# A minibinder against a surface-adhesin protein E-like domain

The target is the surface-adhesin protein E-like domain-containing protein from Oxalobacteraceae.

Target sequence: MKKLALTLTLGLACVVANAADWQSVGSSDTSELKLDQASIKESNGIREAWSMWNFKEPRKNDGDPKALATFQSYQDFTQYNCKAKTLRLSKEILFAELDGAGAKVDHSDALKGATFVKPAAGSVAEVMMNFVCNFPLDGKPAPAK

Starting binder: MSKIEKIINRFMKILAERQGESPEELRELLEEFLENAGDELTEEEKKKAMDILYRFLEKLYGF

Computed backbone of the complex, before any changes:
């Protein structure tokens, strides 16, 4: 006598969130810079994106050591005025481990109302701005992120 | 607006008006700015503001 295996047919409403798409955009002896290409959006001539810094060695968090003693990555949310070639840092989150892993501290409240500034020629910020501003967005709907 | 946010915004406006400064000159400018803003911030708040702004300057002029 086989028991009817009542397959639980709970409809898993899988909400498919848009996954991050971290791509390396540069590196040095001490760090690697990544861009989340899936996070790139444009509104009113301003592009915005998440980027991430991975450090070969952990760094001391001298500014807030009780909240997080060391970090090995941080993520920032930056707005780019691609016409003016200026940028504004609006969020920053430090992470204990590489790739945004482990314990974190969020410093974004301190960055509200920051103004746009021009990066130096040849700087990492200018390189990132060029990647974000030249990223193709035509014909695709923005992610729900 | 918090005191640390106001101080960071003031420095960002100063930075937006500057051109041609070296990374060392901008680091020194930041240090003098926070020293002179000491009336409004605790020592812990100054360290936090310094650390946030220094990372931002590294991005603008580092690597």
């Amino acid at each position: 006598m086989k028991k009817l295996a009542l397959t639980l047919t709970l409809g898993l409403a899988c909400v498919v969130a848009n996954a991050a798409d971290w791509q390396s955009v540069g590196s040095s002896d001490t760090s690697e810079l990544k861009l989340d290409q899936a996070s790139i959006k444009e509104s009113n001539g301003i592009r915005e994106a998440w980027s991430m810094w991975n450090f070969k060695e952990p760094r001391k968090n001298d500014g807030d050591p009780k909240a997080l003693a060391t970090f090995q990555s941080y993520q920032d949310f930056t707005q780019y005025n691609c016409k003016a070639k200026t940028l504004r840092l609006s969020k920053e989150i430090l992470f204990a481990e590489l790739d945004g892993a482990g314990a974190k501290v969020d410093h974004s409240d301190a960055l509200k109302g920051a103004t746009f500034v021009k990066p130096a020629a040849g700087s990492v910020a200018e390189v990132m701005m060029n990647f974000v501003c030249n990223f193709p967005l035509d014909g695709k709907p923005a992610p729900a992120k | 607006m918090s005191k640390i946010e106001k101080i960071i915004n003031r420095f960002m406006k100063i930075l937006a008006e500057r051109q041609g400064e070296s990374p060392e000159e901008l680091r020194e400018l930041l240090e003098e700015f926070l020293e002179n803003a000491g009336d409004e911030l605790t020592e812990e708040e100054k360290k936090k503001a310094m650390d946030i702004l220094y990372r931002f300057l590294e991005k603008l002029y580092g690597f």

All structures and effects on binding described here are computed predictions, not laboratory measurements.

## The surface around target Val117 and Ala120

With binder tyrosine 61 mutated to phenylalanine, the predicted complex is about as stable as before. Either ring rests on target Ala120, suggesting that the hydroxyl adds little. The starting binder remains the working design.

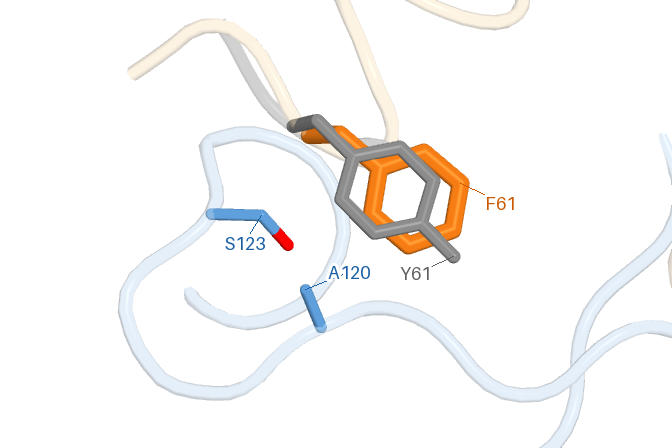
Tyrosine 61 (gray, old) to phenylalanine (orange, new), with target Ala120 and Ser123 (blue). The close-ups each come from a single predicted structure, whose polar contacts are dashed; some don't hold up in repeat predictions, and the text doesn't count them.

The alanine 16 to leucine mutation is roughly neutral for predicted affinity and is not kept. Leucine lies against target Val117, which alanine only grazes, but binder Asn9 loses its hydrogen bond to the backbone of target Ala114.

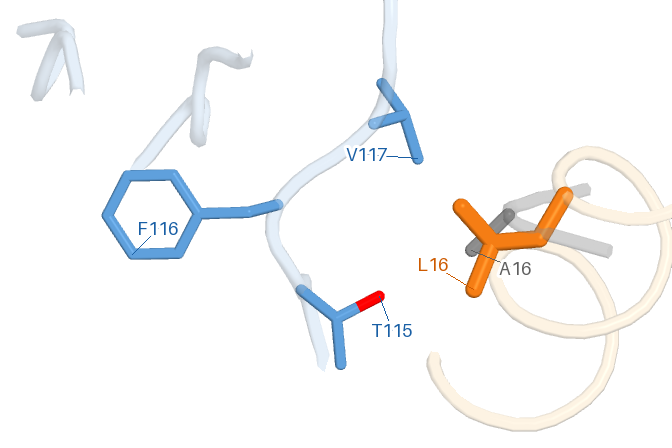
Alanine 16 to leucine, with target Thr115, Phe116 and Val117.

For leucine 60 to alanine, the prediction is much stronger binding. Alanine gives up packing against target Leu87, Val117 and Pro119 but keeps its backbone hydrogen bonds to Ala120 and Ser123. Binder Lys59 and Tyr61 gain hydrogen bonds to the target backbone at Val124 and Lys118, respectively. The smaller side chain may let the end of helix 3 settle more comfortably. Ala60 enters the working design.

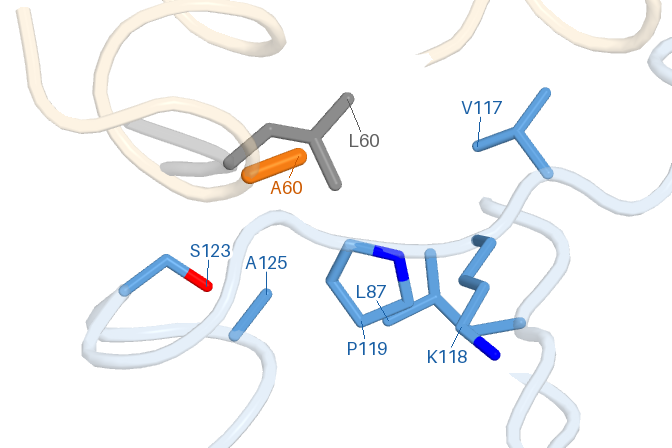
Leucine 60 to alanine, with target Leu87, Val117, Pro119 and Ser123.

## The binding faces of helices 1 and 3

The next round combines isoleucine 4 to leucine, isoleucine 8 to valine, asparagine 9 to glycine and methionine 12 to phenylalanine: predicted binding goes up. Binder Leu4 meets target Ala110, and binder Phe12 covers target Leu111 and Ala114, where their predecessors made little contact. Position 8 stays peripheral, while glycine forfeits asparagine's contacts with target Gly113 and Ala114. Better nonpolar packing plausibly outweighs the losses, though no single mutation can be credited. All four are carried forward.

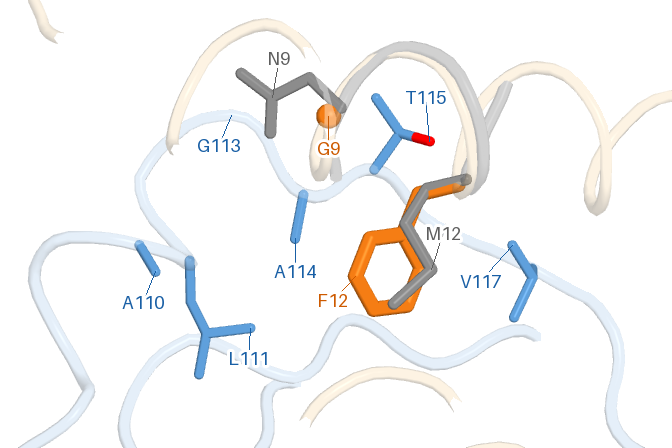
Methionine 12 to phenylalanine and asparagine 9 to glycine, with target Leu111, Gly113 and Ala114.

According to the prediction, phenylalanine 12 to serine with arginine 55 to histidine makes the binder far worse at holding the target. Serine hydrogen-bonds to the backbone of target Thr115 but lets go of Leu111. Arginine lies along target Tyr74 and Leu94 and forms a salt bridge with Glu92; the shorter, mostly neutral histidine instead touches Phe71 and hydrogen-bonds to Glu92. Either mutation could be responsible, and neither is kept.

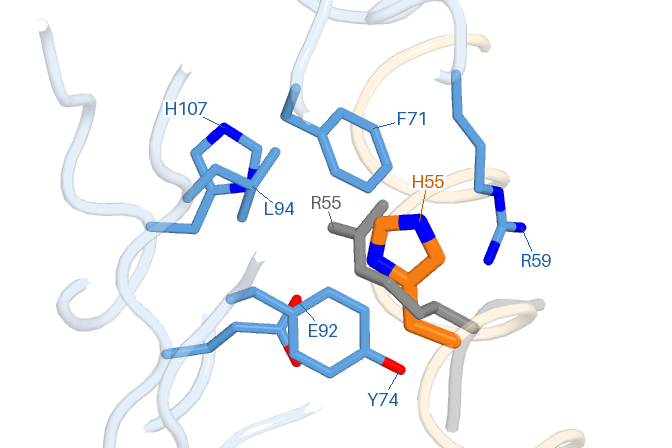
Arginine 55 to histidine, with target Phe71, Tyr74, Glu92 and Leu94.

The binder bearing valine 8 to isoleucine, isoleucine 52 to alanine, leucine 53 to isoleucine and alanine 60 to leucine is expected to stick far less well than the working design. Binder Ile8 reaches target Gly113, and binder Ile53 hardly engages. Position 52 loses its hold on target His107, while leucine 60 again presses on target Val117 and Pro119. Given the earlier result at position 60, that reversal probably contributes. The set is discarded.

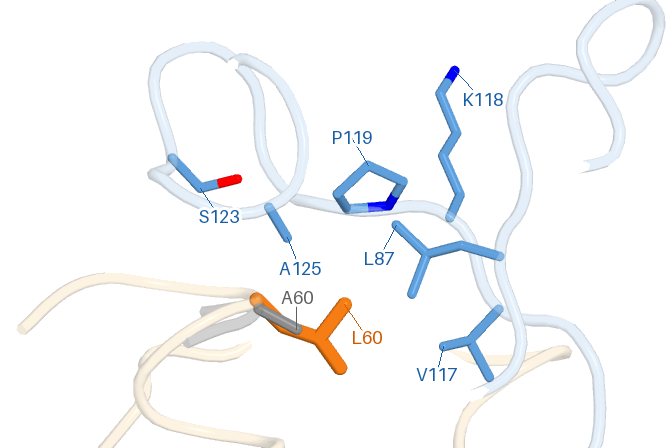
Alanine 60 to leucine, with target Val117, Pro119 and Ser123.

Owing to glycine 9 to leucine, lysine 13 to threonine, glutamate 44 to histidine and aspartate 51 to serine, the modelled complex weakens sharply. The leucine gains target Gly113 and Thr115, the histidine meets target Asp64, and the threonine and serine make only glancing contact. Binder Phe12, however, leaves target Leu111, and binder Lys48 loses a salt bridge to target Asp64. The new contacts may come at the expense of better ones, and the working design stands.

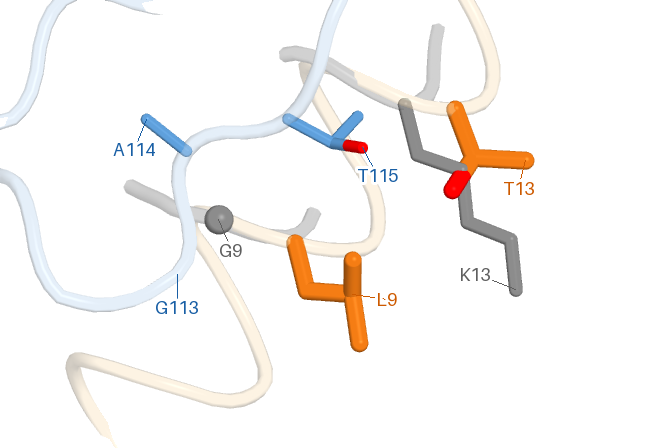
Glycine 9 to leucine and lysine 13 to threonine, with target Gly113, Ala114 and Thr115.

Mutating leucine 4 to methionine, valine 8 to isoleucine, lysine 47 to glutamine and arginine 55 to valine reduces predicted affinity. Packing on target Ala110 passes from position 4 to position 8, and the glutamine reaches target Asp62 and Gly63. Valine at 55 retains target Tyr74 but loses Leu94 and the Glu92 salt bridge, a likely cost that this round does not isolate. None is kept.

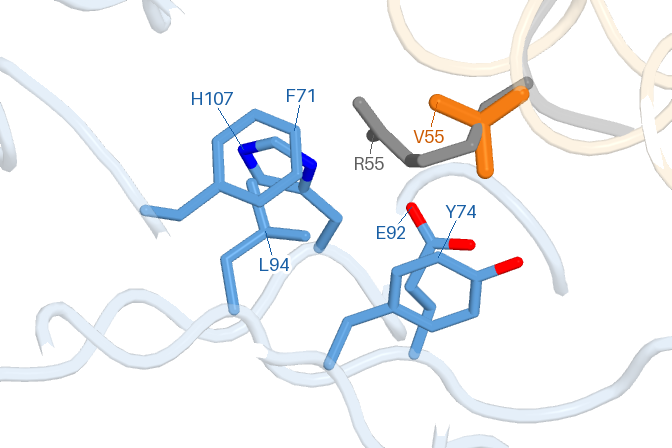
Arginine 55 to valine, with target Tyr74, Glu92 and Leu94.

## The end of helix 3

For phenylalanine 56 to methionine, the prediction is much weaker binding. The ring spans a hydrophobic patch of target Leu87, Leu89 and Val117, whereas methionine holds only Leu89. A slender, flexible chain apparently cannot replace a broad ring here, even though both are nonpolar. The binder keeps Phe56.

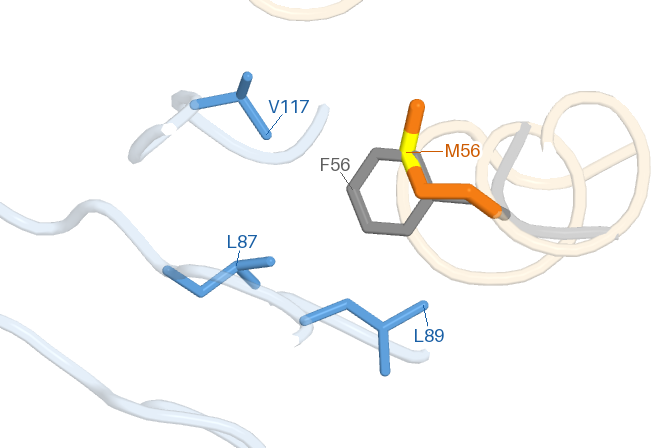
Phenylalanine 56 to methionine, with target Leu87, Leu89 and Val117.

On mutating alanine 60 to aspartate, computed binding stays about level. Aspartate sits against target Ala120 and hydrogen-bonds to its backbone, while the bond to Ser123 goes. Unlike leucine, it does not press on target Val117 and Pro119, which may explain why it is tolerated. Alanine is retained.

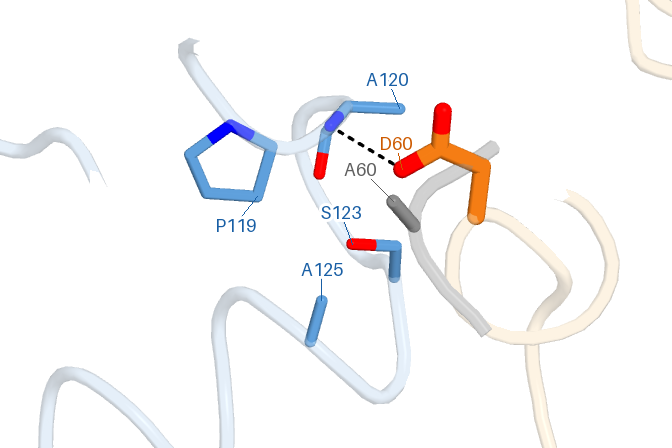
Alanine 60 to aspartate, with target Pro119, Ala120 and Ser123.

## Helix 1 and the surrounding positions

According to the prediction, glutamate 5 to alanine with leucine 57 to isoleucine makes the binder better at holding the target. Position 5 shifts from target Lys112 to Ala110, a natural partner for a methyl group, and binder Met1 settles on target Lys112 and Gly113. Neither residue at 57 makes lasting target contact, so any effect there is probably indirect. The two are not tested apart, and both join the working design.

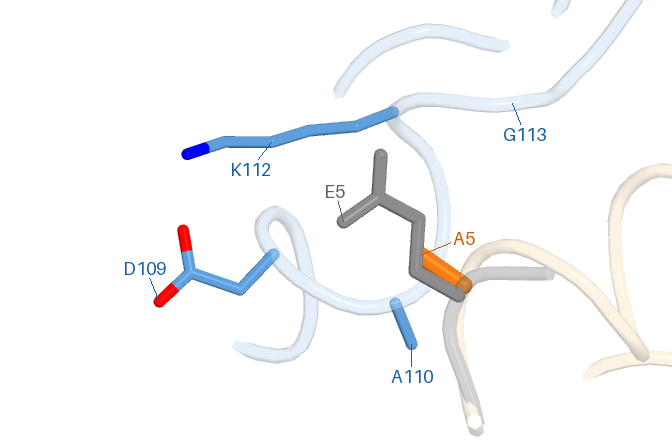
Glutamate 5 to alanine, with target Ala110, Lys112 and Gly113.

The binder bearing leucine 15 to tyrosine is predicted to stick less well than the working design. Tyrosine lies against target Val117, which leucine only brushes, and no contact is lost. The contacts do not explain the decline, and leucine stays.

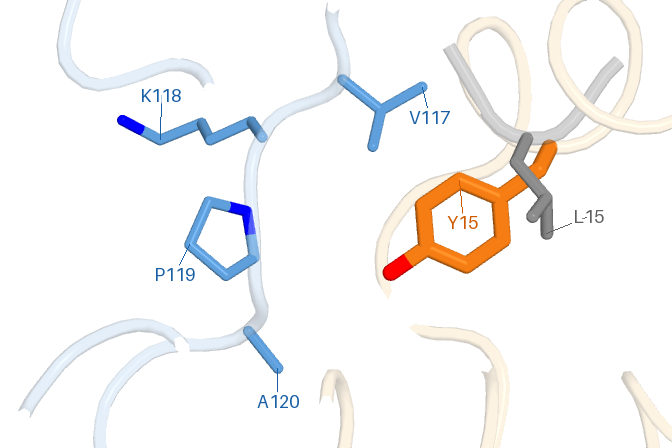
Leucine 15 to tyrosine, with target Val117, Lys118 and Pro119.

With methionine 1 to leucine, lysine 13 to glutamate, lysine 59 to methionine and phenylalanine 63 to leucine, the modelled complex holds about as before. Positions 1 and 13 loosen from target Gly113 and Thr115, respectively, while position 63 gains target Gly122. Methionine at 59 loses target Trp53 and the Asp76 salt bridge, but keeps its backbone bonds to Val124 and Ala125 and adds packing there. Gains and losses may cancel, and the set is not adopted.

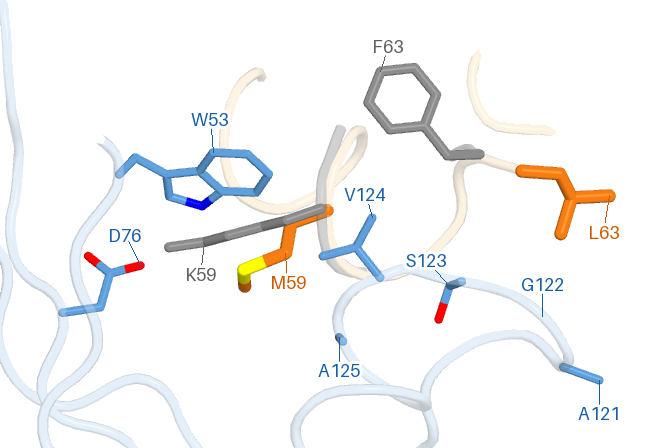
Lysine 59 to methionine and phenylalanine 63 to leucine, with target Trp53, Asp76, Gly122 and Val124.

The lysine 47 to arginine mutation is essentially neutral for predicted affinity. Both positive side chains merely skim target Asp62 and Gly63, and lysine remains.

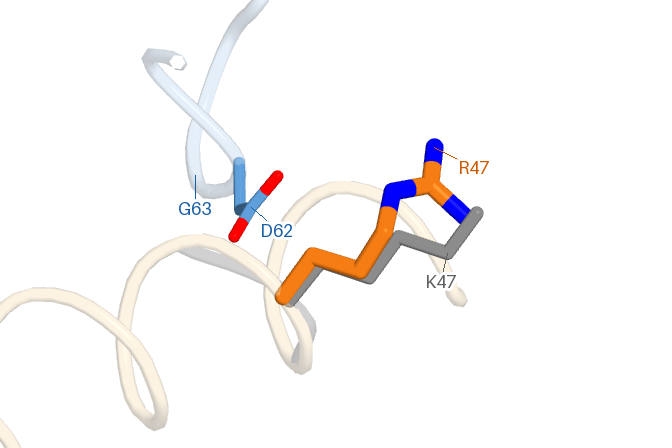
Lysine 47 to arginine, with target Asp62 and Gly63.

For methionine 1 to tyrosine, alanine 5 to glycine, leucine 15 to alanine and arginine 55 to lysine, the prediction is far weaker binding. Tyrosine adds a hydrogen bond to the backbone of target Lys112, but positions 5 and 15 withdraw from target Ala110 and Val117. Lysine preserves the salt bridge to target Glu92 yet loses Leu94. Thinner packing and glycine's tendency to loosen helices could both contribute. The set is dropped.

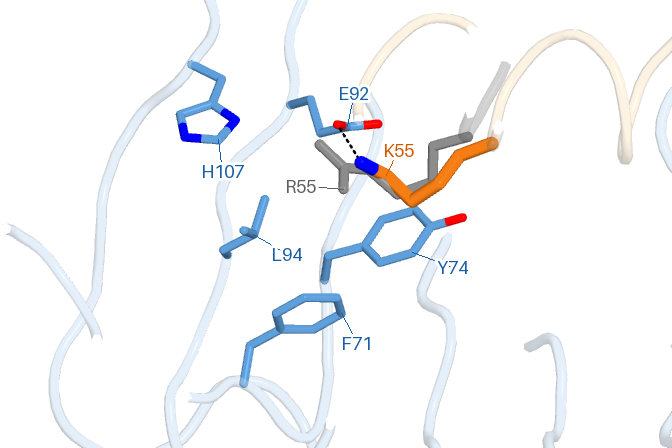
Arginine 55 to lysine, with target Tyr74, Glu92 and Leu94.

On mutating proline 23 to alanine, predicted binding stays put. Neither residue engages the target from this position in helix 2, although binder Tyr61 loses its packing on target Ala120. Proline is retained.

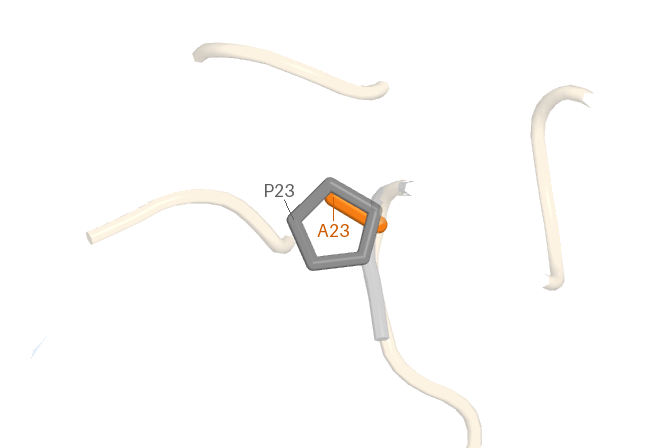
Proline 23 to alanine, with no target residue near enough to be drawn.

## The whole interface

The best design carries Leu4, Ala5, Val8, Gly9, Phe12, Ile57 and Ala60, and is predicted to bind far better than the starting binder, with a confidently modelled interface.

Final sequence: MSKLAKIVGRFFKILAERQGESPEELRELLEEFLENAGDELTEEEKKKAMDILYRFIEKAYGF

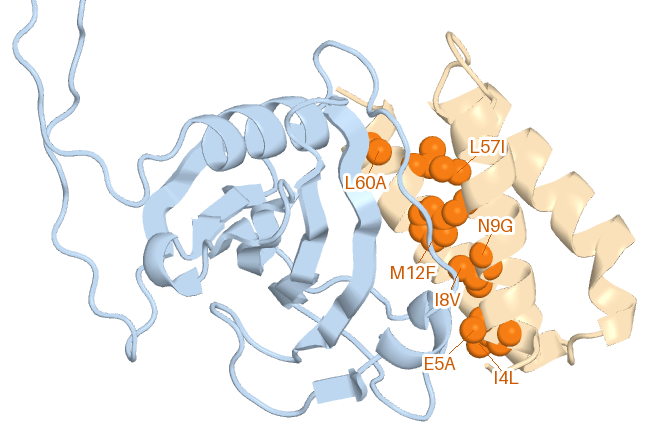
The final complex, with the target pale blue, the binder pale orange and side chains that differ from the start as orange spheres.

The predictions favor a helix 3 anchored by a broad hydrophobic ring, Phe56, over target Leu87, Leu89 and Val117. At binder position 60 they favor alanine and tolerate aspartate. Arginine seems to suit position 55 by pairing with target Glu92 while lying along Tyr74 and Leu94, although every replacement comes with other mutations. Binder Ile52 rests on target His107, and positions 59 and 60 hydrogen-bond through their backbones; the charge at 59 appears negotiable.

On helix 1, combined mutations point to nonpolar side chains: Leu4 and a small Ala5 against target Ala110, and Phe12 against target Leu111 and Ala114. The predictions argue against leucine at 60, methionine at 56 and tyrosine at 15, and more tentatively against replacing binder Arg55 or Phe12. They favor side chains sized to their sites over ones that simply touch more of the target.